The target is a GyrI-like domain-containing protein.

Target sequence: MITVEYRQAMVMDLDGAKGVPEWAEDLWELSDRANVTNWFIATANVGIITSEADEWHRIEVTLELWDGEPPADDVLWARGETVELYSSSGKLHMVGPFGNSSGKLIDLREQARNWLVRANVRPGPGARYSDEQPPEGLETYRLQFWPALP

Starting minibinder sequence: MLVLSGVEVRISSELDDEDVEEFGINVKKLMFYLVHEADTAEEAKELLEKLKREGKIKKLDVKVEQEGDEIKVIVKSLVGDGEVEITFTLKVR

Predicted structure:
């Protein structure tokens, strides 16, 4: 699980800004674009989820590696965005805007290549509120990675 | 990359929620950038100077100080008729 803060959570390569090519968007510019475009956008090493459910809540994100484009599941996962994401190290984690990590990685098993990423969102299993912690169960996310073709 | 470990806020006068909201959005964007782009206090200072030269931080007075293994980012601005000062404490991941 990861906490959404200011409506955002990210999937980020462990190399962060160190591993990006010159064409990569500056994170300042990416942050601006995330506020006014689609709910899932990316540049080198970073993808940003913008949550519609709440500014502050915990989400479950499933990270999947596929050999090629996975089958669409429009019934269960009707809301989706597919973007390109360059990954320098091939190792990514979920991270909040202020640097807190989920502590769990996906290993894409290749370095320095472009991936296609399909992000899906659906309603969670049911809201659970607490006085002292972010709400849970509002949204469930899935990110699917497969190699981008040349 | 840095990690936020503390926040302290000082406000000189009573402020409207709407005035504070715009300030908060600007500060969030600044902290997102610094936290994810810098690994050290010196890198954070360099990035801050770059943002100032590019005109990207408007009326924010920002300082970076290192106290042992903690990095303090002090953000001050005039908001409405008052002044808001936020001190962020960052640590190396």
């Amino acid at each position: 699980m990861i906490t959404v803060e200011y409506r955002q959570a990210m999937v980020m390569d462990l190399d962060g800004a160190k591993g990006v090519p010159e064409w990569a968007e500056d994170l300042w510019e990416l942050s601006d674009r995330a506020n006014v475009t689609n709910w899932f956008i990316a540049t080198a090493n970073v993808g940003i989820i913008t949550s519609e459910a709440d500014e502050w809540h915990r989400i479950e994100v499933t990270l999947e590696l596929w050999d090629g484009e996975p089958p669409a599941d429009d019934v269960l996962w009707a809301r989706g965005e597919t973007v390109e994401l360059y990954s320098s190290s091939g190792k990514l984690h979920m991270v909040g805007p202020f640097g807190n990590s989920s502590g769990k990685l996906i290993d894409l098993r290749e370095q320095a290549r472009n991936w296609l990423v399909r992000a899906n969102v659906r309603p969670g299993p049911g809201a659970r509120y607490s006085d002292e912690q972010p709400p849970e169960g509002l949204e469930t996310y899935r990110l699917q990675f497969w190699p981008a073709l040349p | 990359m840095l990690v936020l470990s503390g926040v302290e806020v000082r406000i000189s006068s009573e402020l409207d929620d709407e005035d504070v909201e715009e300030f908060g959005i600007n500060v969030k964007k600044l902290m997102f950038y610094l936290v994810h782009e810098a690994d050290t206090a010196e890198e954070a200072k360099e990035l801050l100077e770059k943002l100032k030269r590019e005109g990207k931080i408007k009326k924010l007075d920002v300082k970076v100080e290192q106290e042992g293994d903690e990095i303090k980012v002090i953000v001050k601005s005039l908001v409405g008729d008052g002044e808001v000062e936020i001190t962020f404490t960052l640590k190396v991941r």

All structures and outcomes here are computed predictions, and no binding was measured.

## Variant 1: K28Y/L30F

K28Y/L30F, in the binder's first helix, leaves the modelled interaction about the same. Tyr28 does much of what lysine did, lying against target Tyr6 and Phe98 and hydrogen bonding to Gln8, and it also reaches Pro97. Binder residue 30 only grazes target Trp28, whether it is leucine or phenylalanine. Neither substitution is kept.

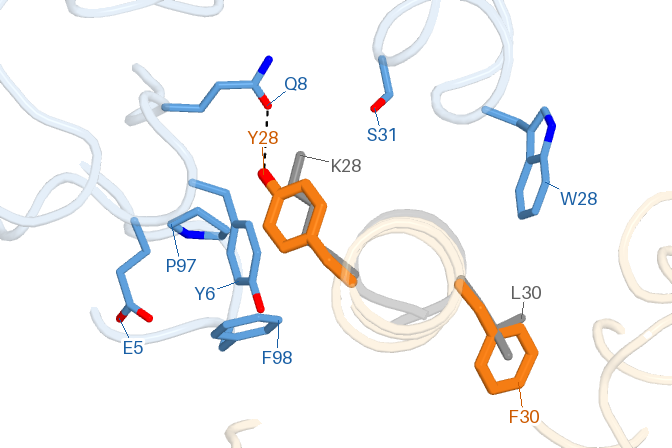
K28Y/L30F, with old side chains in gray, new ones in orange and target residues, including Tyr6, Gln8, Trp28 and Phe98, in blue. Dashes in these pictures mark polar contacts in a single prediction; the text goes by what most predictions agree on, which may be fewer bonds.

## Variant 2: M1H/V7R

M1H/V7R is expected to help. At the binder's N-terminus, Met1 rested on target Gly99, which His1 only brushes. In the first strand, Val7 had no lasting contact, while the longer Arg7 just reaches target Glu5 and Phe98. A positive charge near Glu5 may be useful, but such faint contacts explain little. Both substitutions enter the parent sequence, the best design so far and the base for the next variant.

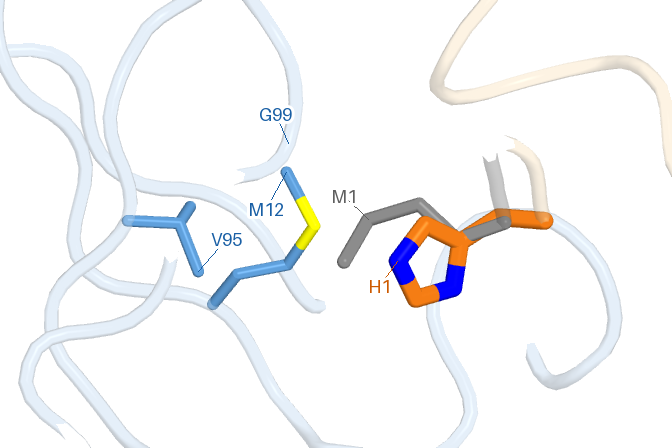
M1H near target Met12, Val95 and Gly99.

## Variant 3: V3H/K50L

The calculation is indifferent to V3H/K50L. In the first strand, His3 touches target Gly99 and Asn100 just as valine did. In the second helix, Leu50 gives up the lysine's salt bridge to target Asp26. That bridge may be worth little, as is common for charge pairs exposed to water, or its loss may be offset elsewhere. The parent sequence stays.

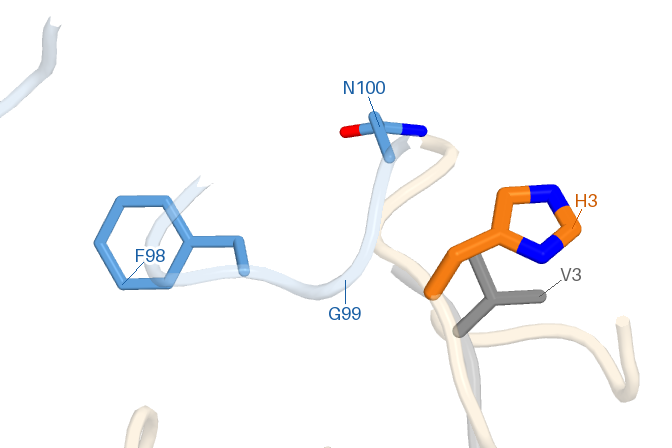
V3H beside target Phe98, Gly99 and Asn100.

## Variant 4: L51V

L51V makes no appreciable difference to predicted binding and is not kept. Both side chains reach target Trp28 from the second helix, and binder Leu30 now settles against that ring too. This position seems to tolerate a smaller hydrophobic residue.

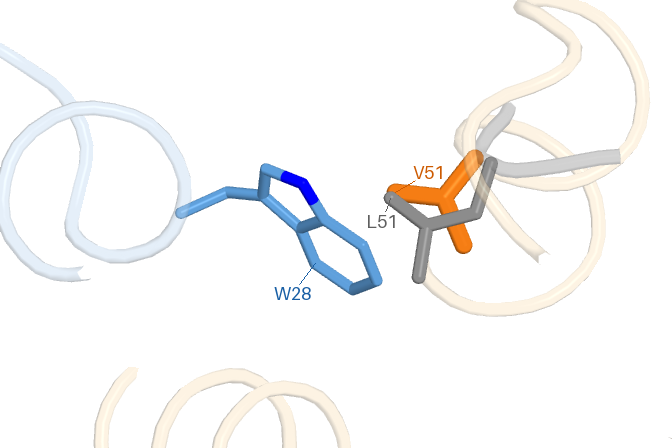
L51V next to target Trp28.

## Variant 5: Y33R/I57E

Y33R/I57E is strongly disfavored by the calculation and is dropped. In the parent sequence, Tyr33 of the first helix lies against target Leu27 and Trp28, while Ile57, in a binder loop, skims Trp28. The variant cannot be placed reliably on the target, so its contacts are unknown. Charged groups plausibly suit this nonpolar patch poorly, though the effects of the two substitutions cannot be separated.

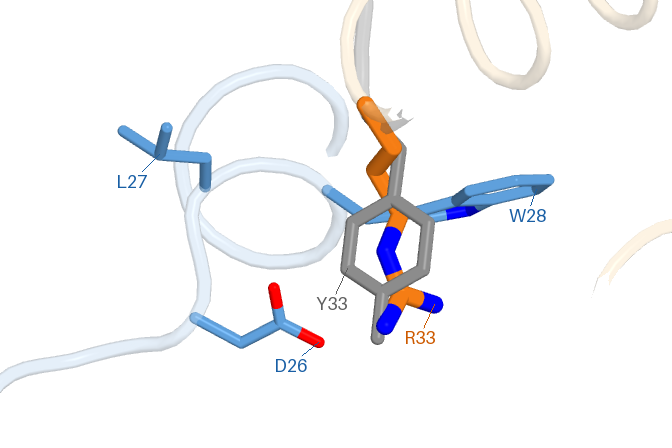
Y33R with target Asp26, Leu27 and Trp28.

## Variant 6: K56F

With K56F, the modelled interaction gets weaker. This binder loop residue touches target Trp28 both before and after. Lysine can lay its hydrocarbon stem along a tryptophan while offering a positive charge to the ring or to nearby acids, so the lost charge may be the cost. Lys56 is retained.

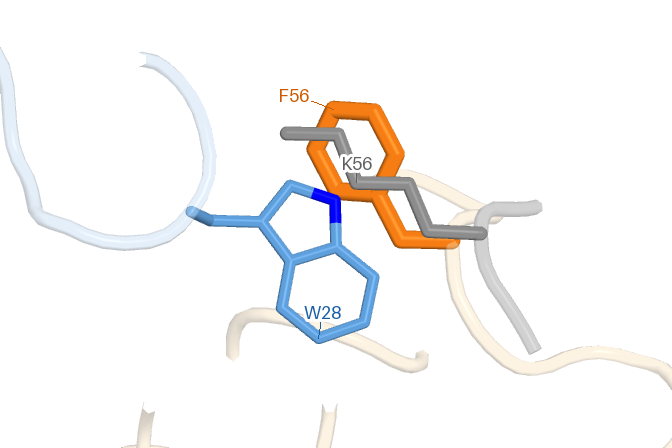
K56F beside target Trp28.

## Variant 7: H36Q

H36Q is favored by the calculation. Late in the first helix, His36 touched target Met12, Leu27 and Val95 and hydrogen bonded to the backbone of Gly96 and Pro97. Gln36 keeps the Met12 and Leu27 contacts, and its own backbone now bonds to that of target Ala17.

The effects spread: binder His1 settles on target Met12, Leu14 and Gly16, while binder Val3 leaves Gly99 and Asn100, and binder Leu4 loses its backbone bond to Phe98. The flexible glutamine may let the helix and N-terminus sit better, even at the price of some hydrogen bonds. H36Q is carried forward.

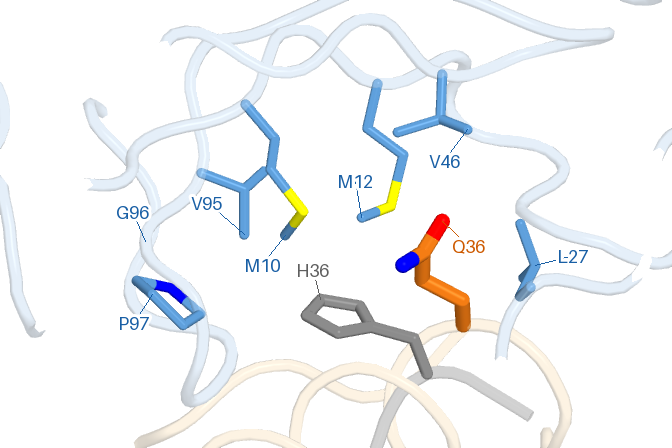
H36Q among target Met12, Leu27, Val95, Gly96 and Pro97.

## Variant 8: F32Y/F88M

F32Y/F88M is expected to be a much weaker binder and is discarded. Phe32, in the first helix, occupied a largely nonpolar site formed by target Met10, Leu27, Ser31 and Ile48. Tyr32 gains a hydrogen bond to target Gln8 but loses Ile48 and the backbone bond to Pro97, suggesting that the added hydroxyl changes how the ring sits. In the fourth strand, Met88 still touches target Phe98. Binder His1 also leaves target Met12, Leu14 and Gly16. Either substitution could be responsible.

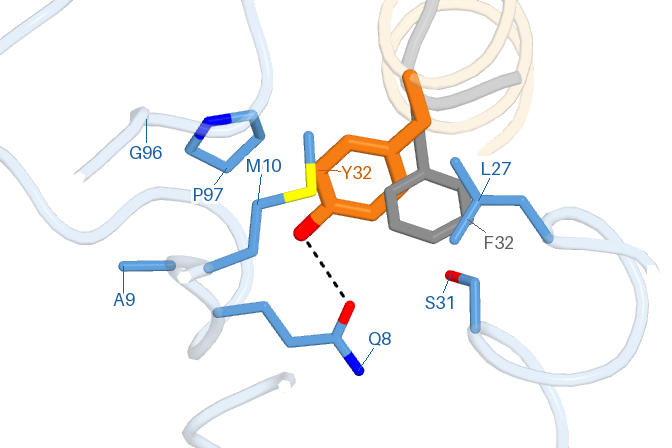
F32Y with target Gln8, Met10, Leu27, Ser31 and Pro97.

## Variant 9: E21F/F88Y

E21F/F88Y is expected to hurt. Locally, it looks reasonable: Phe21, in the first helix, removes a negative charge near target Glu55 and lies against Glu55 and Tyr6, while binder Tyr88 stays on target Phe98. However, binder His1 again loses target Met12, Leu14 and Gly16 as the first strand regains some earlier contacts. That distant rearrangement may outweigh any local gain. The parent sequence is unchanged.

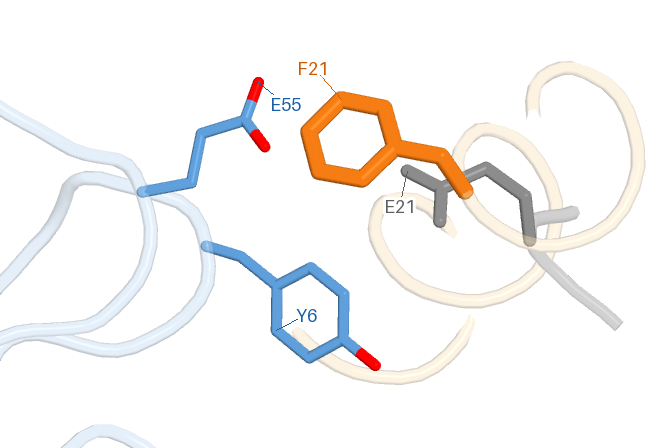
E21F near target Tyr6 and Glu55.

## Variant 10: V35I/V92K

The modelled interaction gets stronger with V35I/V92K. Ile35, in the first helix, is one carbon larger than valine and reaches target Phe98 as well as Gly99. Residue 92, in the fourth strand, has no persistent target contact in either form, although neighboring binder Arg93 now meets target His93. Fuller packing around Phe98 is a plausible explanation, but an indirect effect of Lys92 cannot be excluded. Both join the parent sequence.

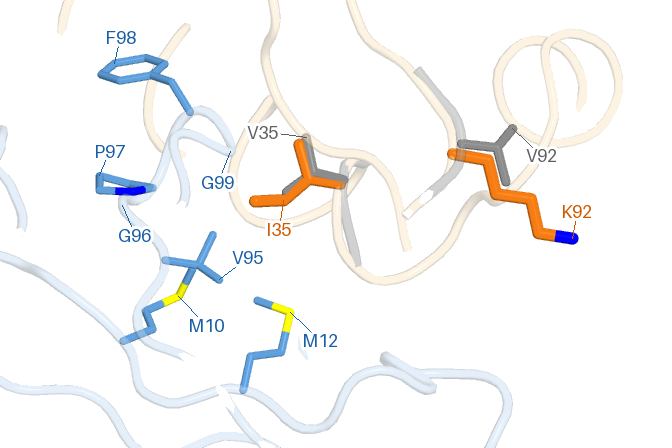
V35I/V92K, with target residues including Pro97, Phe98 and Gly99.

## Variant 11: E37R/K56L

E37R/K56L is expected to hurt considerably and is not adopted. At the end of the first helix, Arg37 keeps the glutamate's contact with target Ala17, loses Leu27 and forms a salt bridge with Asp26. Binder Leu56 still touches target Trp28, while binder His1 loses Met12, Leu14 and its hydrogen bond to His93 on the target. A new salt bridge is thus no guarantee of a predicted gain. Given K56F, removing Lys56 is a reasonable suspect.

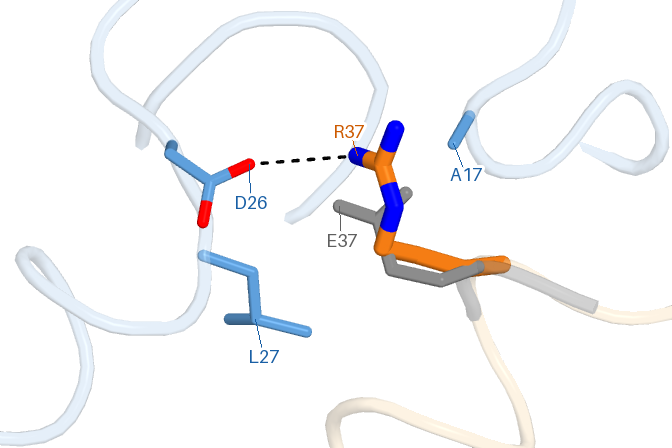
E37R with target Ala17, Asp26 and Leu27.

## Variant 12: I25V/K29V

The calculation heavily disfavors I25V/K29V, so the parent sequence stands. In the first helix, Ile25 touched target Tyr6, and Lys29 ran along target Trp28 and Ser31 to pair with Asp32. No dependable arrangement emerges for the variant. Valine is shorter than either residue, cannot form the salt bridge and is a poor helix former, and any of these could contribute.

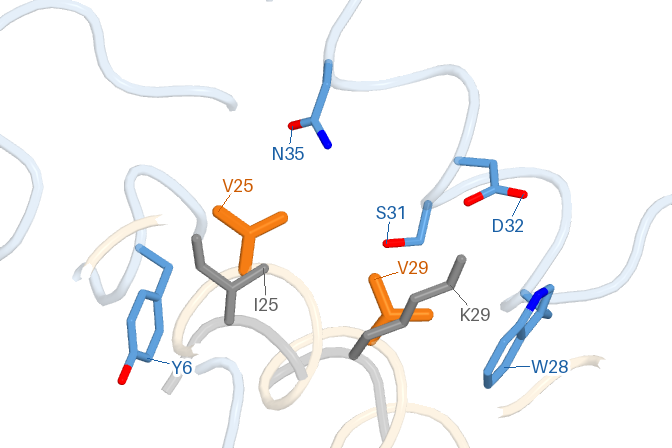
I25V/K29V with target Tyr6, Trp28, Ser31 and Asp32.

## Variant 13: F32M/E37K

F32M/E37K is expected to be a stronger binder. Met32 gives up target Leu27 and Ser31 but, unlike tyrosine, preserves the Ile48 contact and the backbone bond to Pro97, while still touching Met10. Binder Lys37 stays against target Ala17 and trades Leu27 for a salt bridge with Asp26 and a backbone hydrogen bond to Lys18. Binder Tyr33 now hydrogen bonds to Asp26 as well. A flexible nonpolar side chain at 32 and a complementary charge at 37 may both contribute, and they are carried forward together.

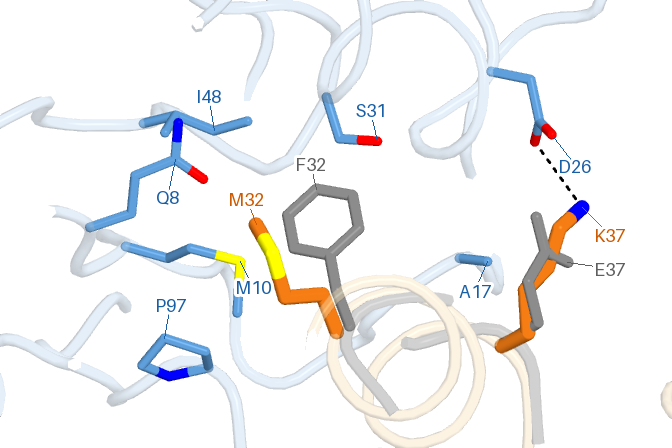
F32M/E37K with target Met10, Ala17, Asp26, Ile48 and Pro97.

## Variant 14: K28D

K28D makes the modelled interaction much weaker and is rejected. Binder Asp28 still touches target Tyr6 and Phe98, and hydrogen bonds to Tyr6, but it loses Gln8 and Pro97. The binder shifts, and its His1 leaves target Met12, Leu14 and Gly16. Since tyrosine was tolerated here, reach probably matters more than positive charge, although the new negative charge may add a penalty.

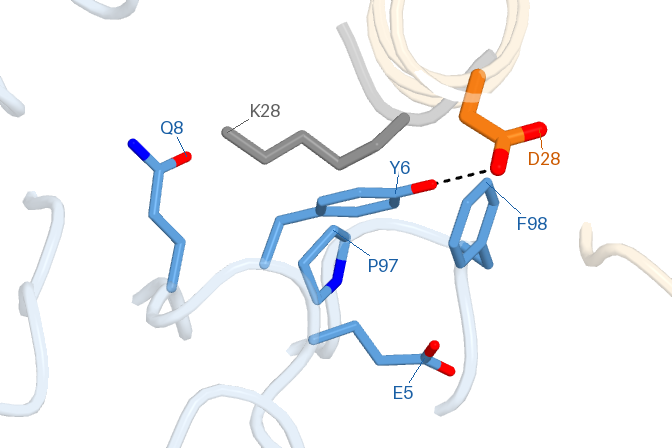
K28D among target Glu5, Tyr6, Gln8, Pro97 and Phe98.

## Variant 15: K37R

K37R is predicted to be roughly neutral, and Lys37 stays. Arginine retains the contact with target Ala17 and the salt bridge to Asp26, though not the bond to Lys18. Either positive residue seems acceptable. This points further toward K56L as the problem in variant 11, although the surrounding sequence has changed since then.

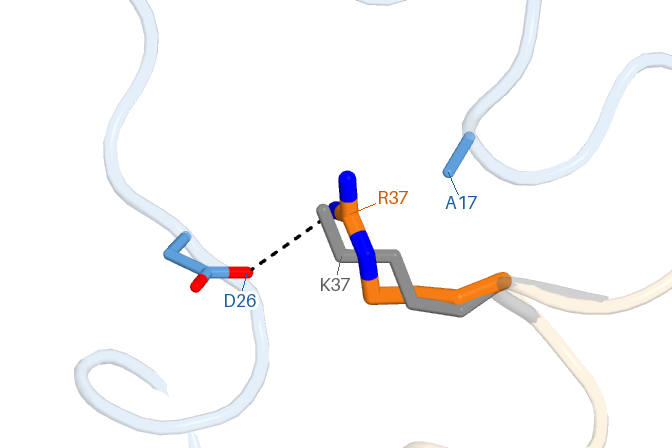
K37R beside target Ala17 and Asp26.

## Variant 16: L4M/F88I

L4M/F88I is disfavored by the calculation and is set aside. In the first strand, Met4 reproduces leucine's contacts with target Phe98, Gly99 and Asn100, including the backbone bond to Gly99. Binder Ile88 still meets Phe98, so the local contacts do not explain the result. Farther away, binder His1 loses target Met12, Gly16 and the hydrogen bond to His93, which may matter.

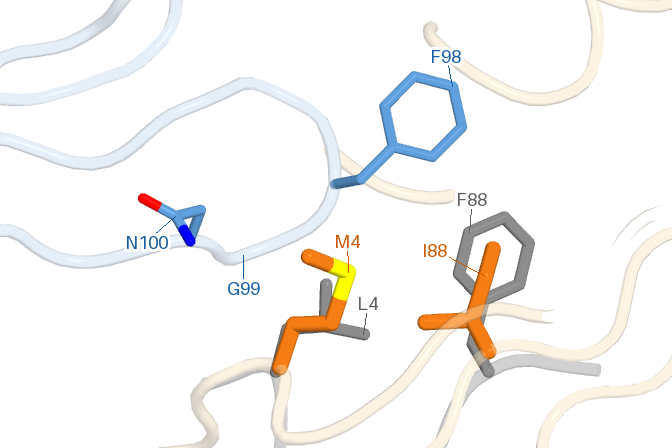
L4M/F88I around target Phe98, Gly99 and Asn100.

## Variant 17: L4A/Q36Y

L4A/Q36Y is expected to give a weaker binder. Ala4 keeps the backbone bond to target Gly99 but no longer reaches Phe98 or Asn100. Binder Tyr36 exchanges packing against target Gly16, Ala17 and Leu27 for Met10 and Val95, and adds hydrogen bonds to the backbone of Gly96 and Gly99, much as histidine once engaged that loop. Binder Met32 loses target Ile48, and binder His1 loses Met12 and Leu14. The lost packing may outweigh the added bonds. Neither substitution is kept.

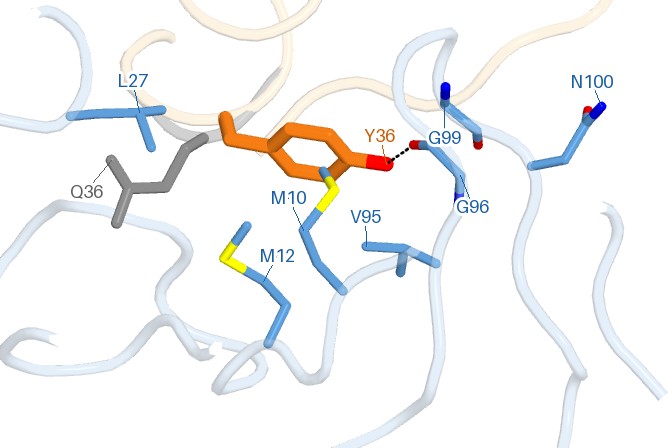
Q36Y among target Met10, Met12, Leu27, Val95, Gly96 and Gly99.

## The final design

The best design is variant 13, which carries M1H/V7R/F32M/V35I/H36Q/E37K/V92K. The calculation favors it by a wide margin over the start, and its interface is predicted with confidence.

Final sequence: HLVLSGREVRISSELDDEDVEEFGINVKKLMMYLIQKADTAEEAKELLEKLKREGKIKKLDVKVEQEGDEIKVIVKSLVGDGEVEITFTLKKR

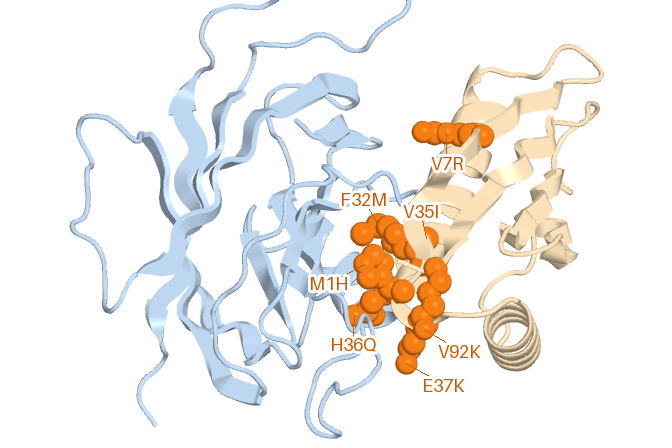
The final complex, with the target in pale blue, the binder in pale orange and side chains that differ from the start as orange spheres.

## What this target wants

The predictions favor an interface carried by the binder's first helix. Position 28 suits a side chain long enough to reach target Gln8, such as lysine or tyrosine. Position 32 suits a nonpolar one against target Met10 and Ile48, and isoleucine at 35 joins binder Leu4, Met31 and Phe88 around target Phe98. Glutamine is preferred to histidine at 36, the only gain traced to a single substitution. Lysine or arginine at 37 complements target Asp26.

Around target Trp28, the favored designs keep binder Tyr33, Lys29 and Lys56. In the final model, these lysines both touch the ring and pair with target Asp32 and Glu29, respectively. Binder positions 3, 30, 50 and 51 appear more forgiving.

The predictions argue against aspartate at binder position 28 and a hydrophobic replacement for Lys56. With less certainty, because the substitutions came in pairs, they also disfavor charges at 33 and 57, valines at 25 and 29, tyrosine at 32 or 36, and replacing Leu4 or Phe88. Many disfavored variants pull binder His1 away from the target surface around Met12, so a new local contact is best judged alongside what it displaces elsewhere.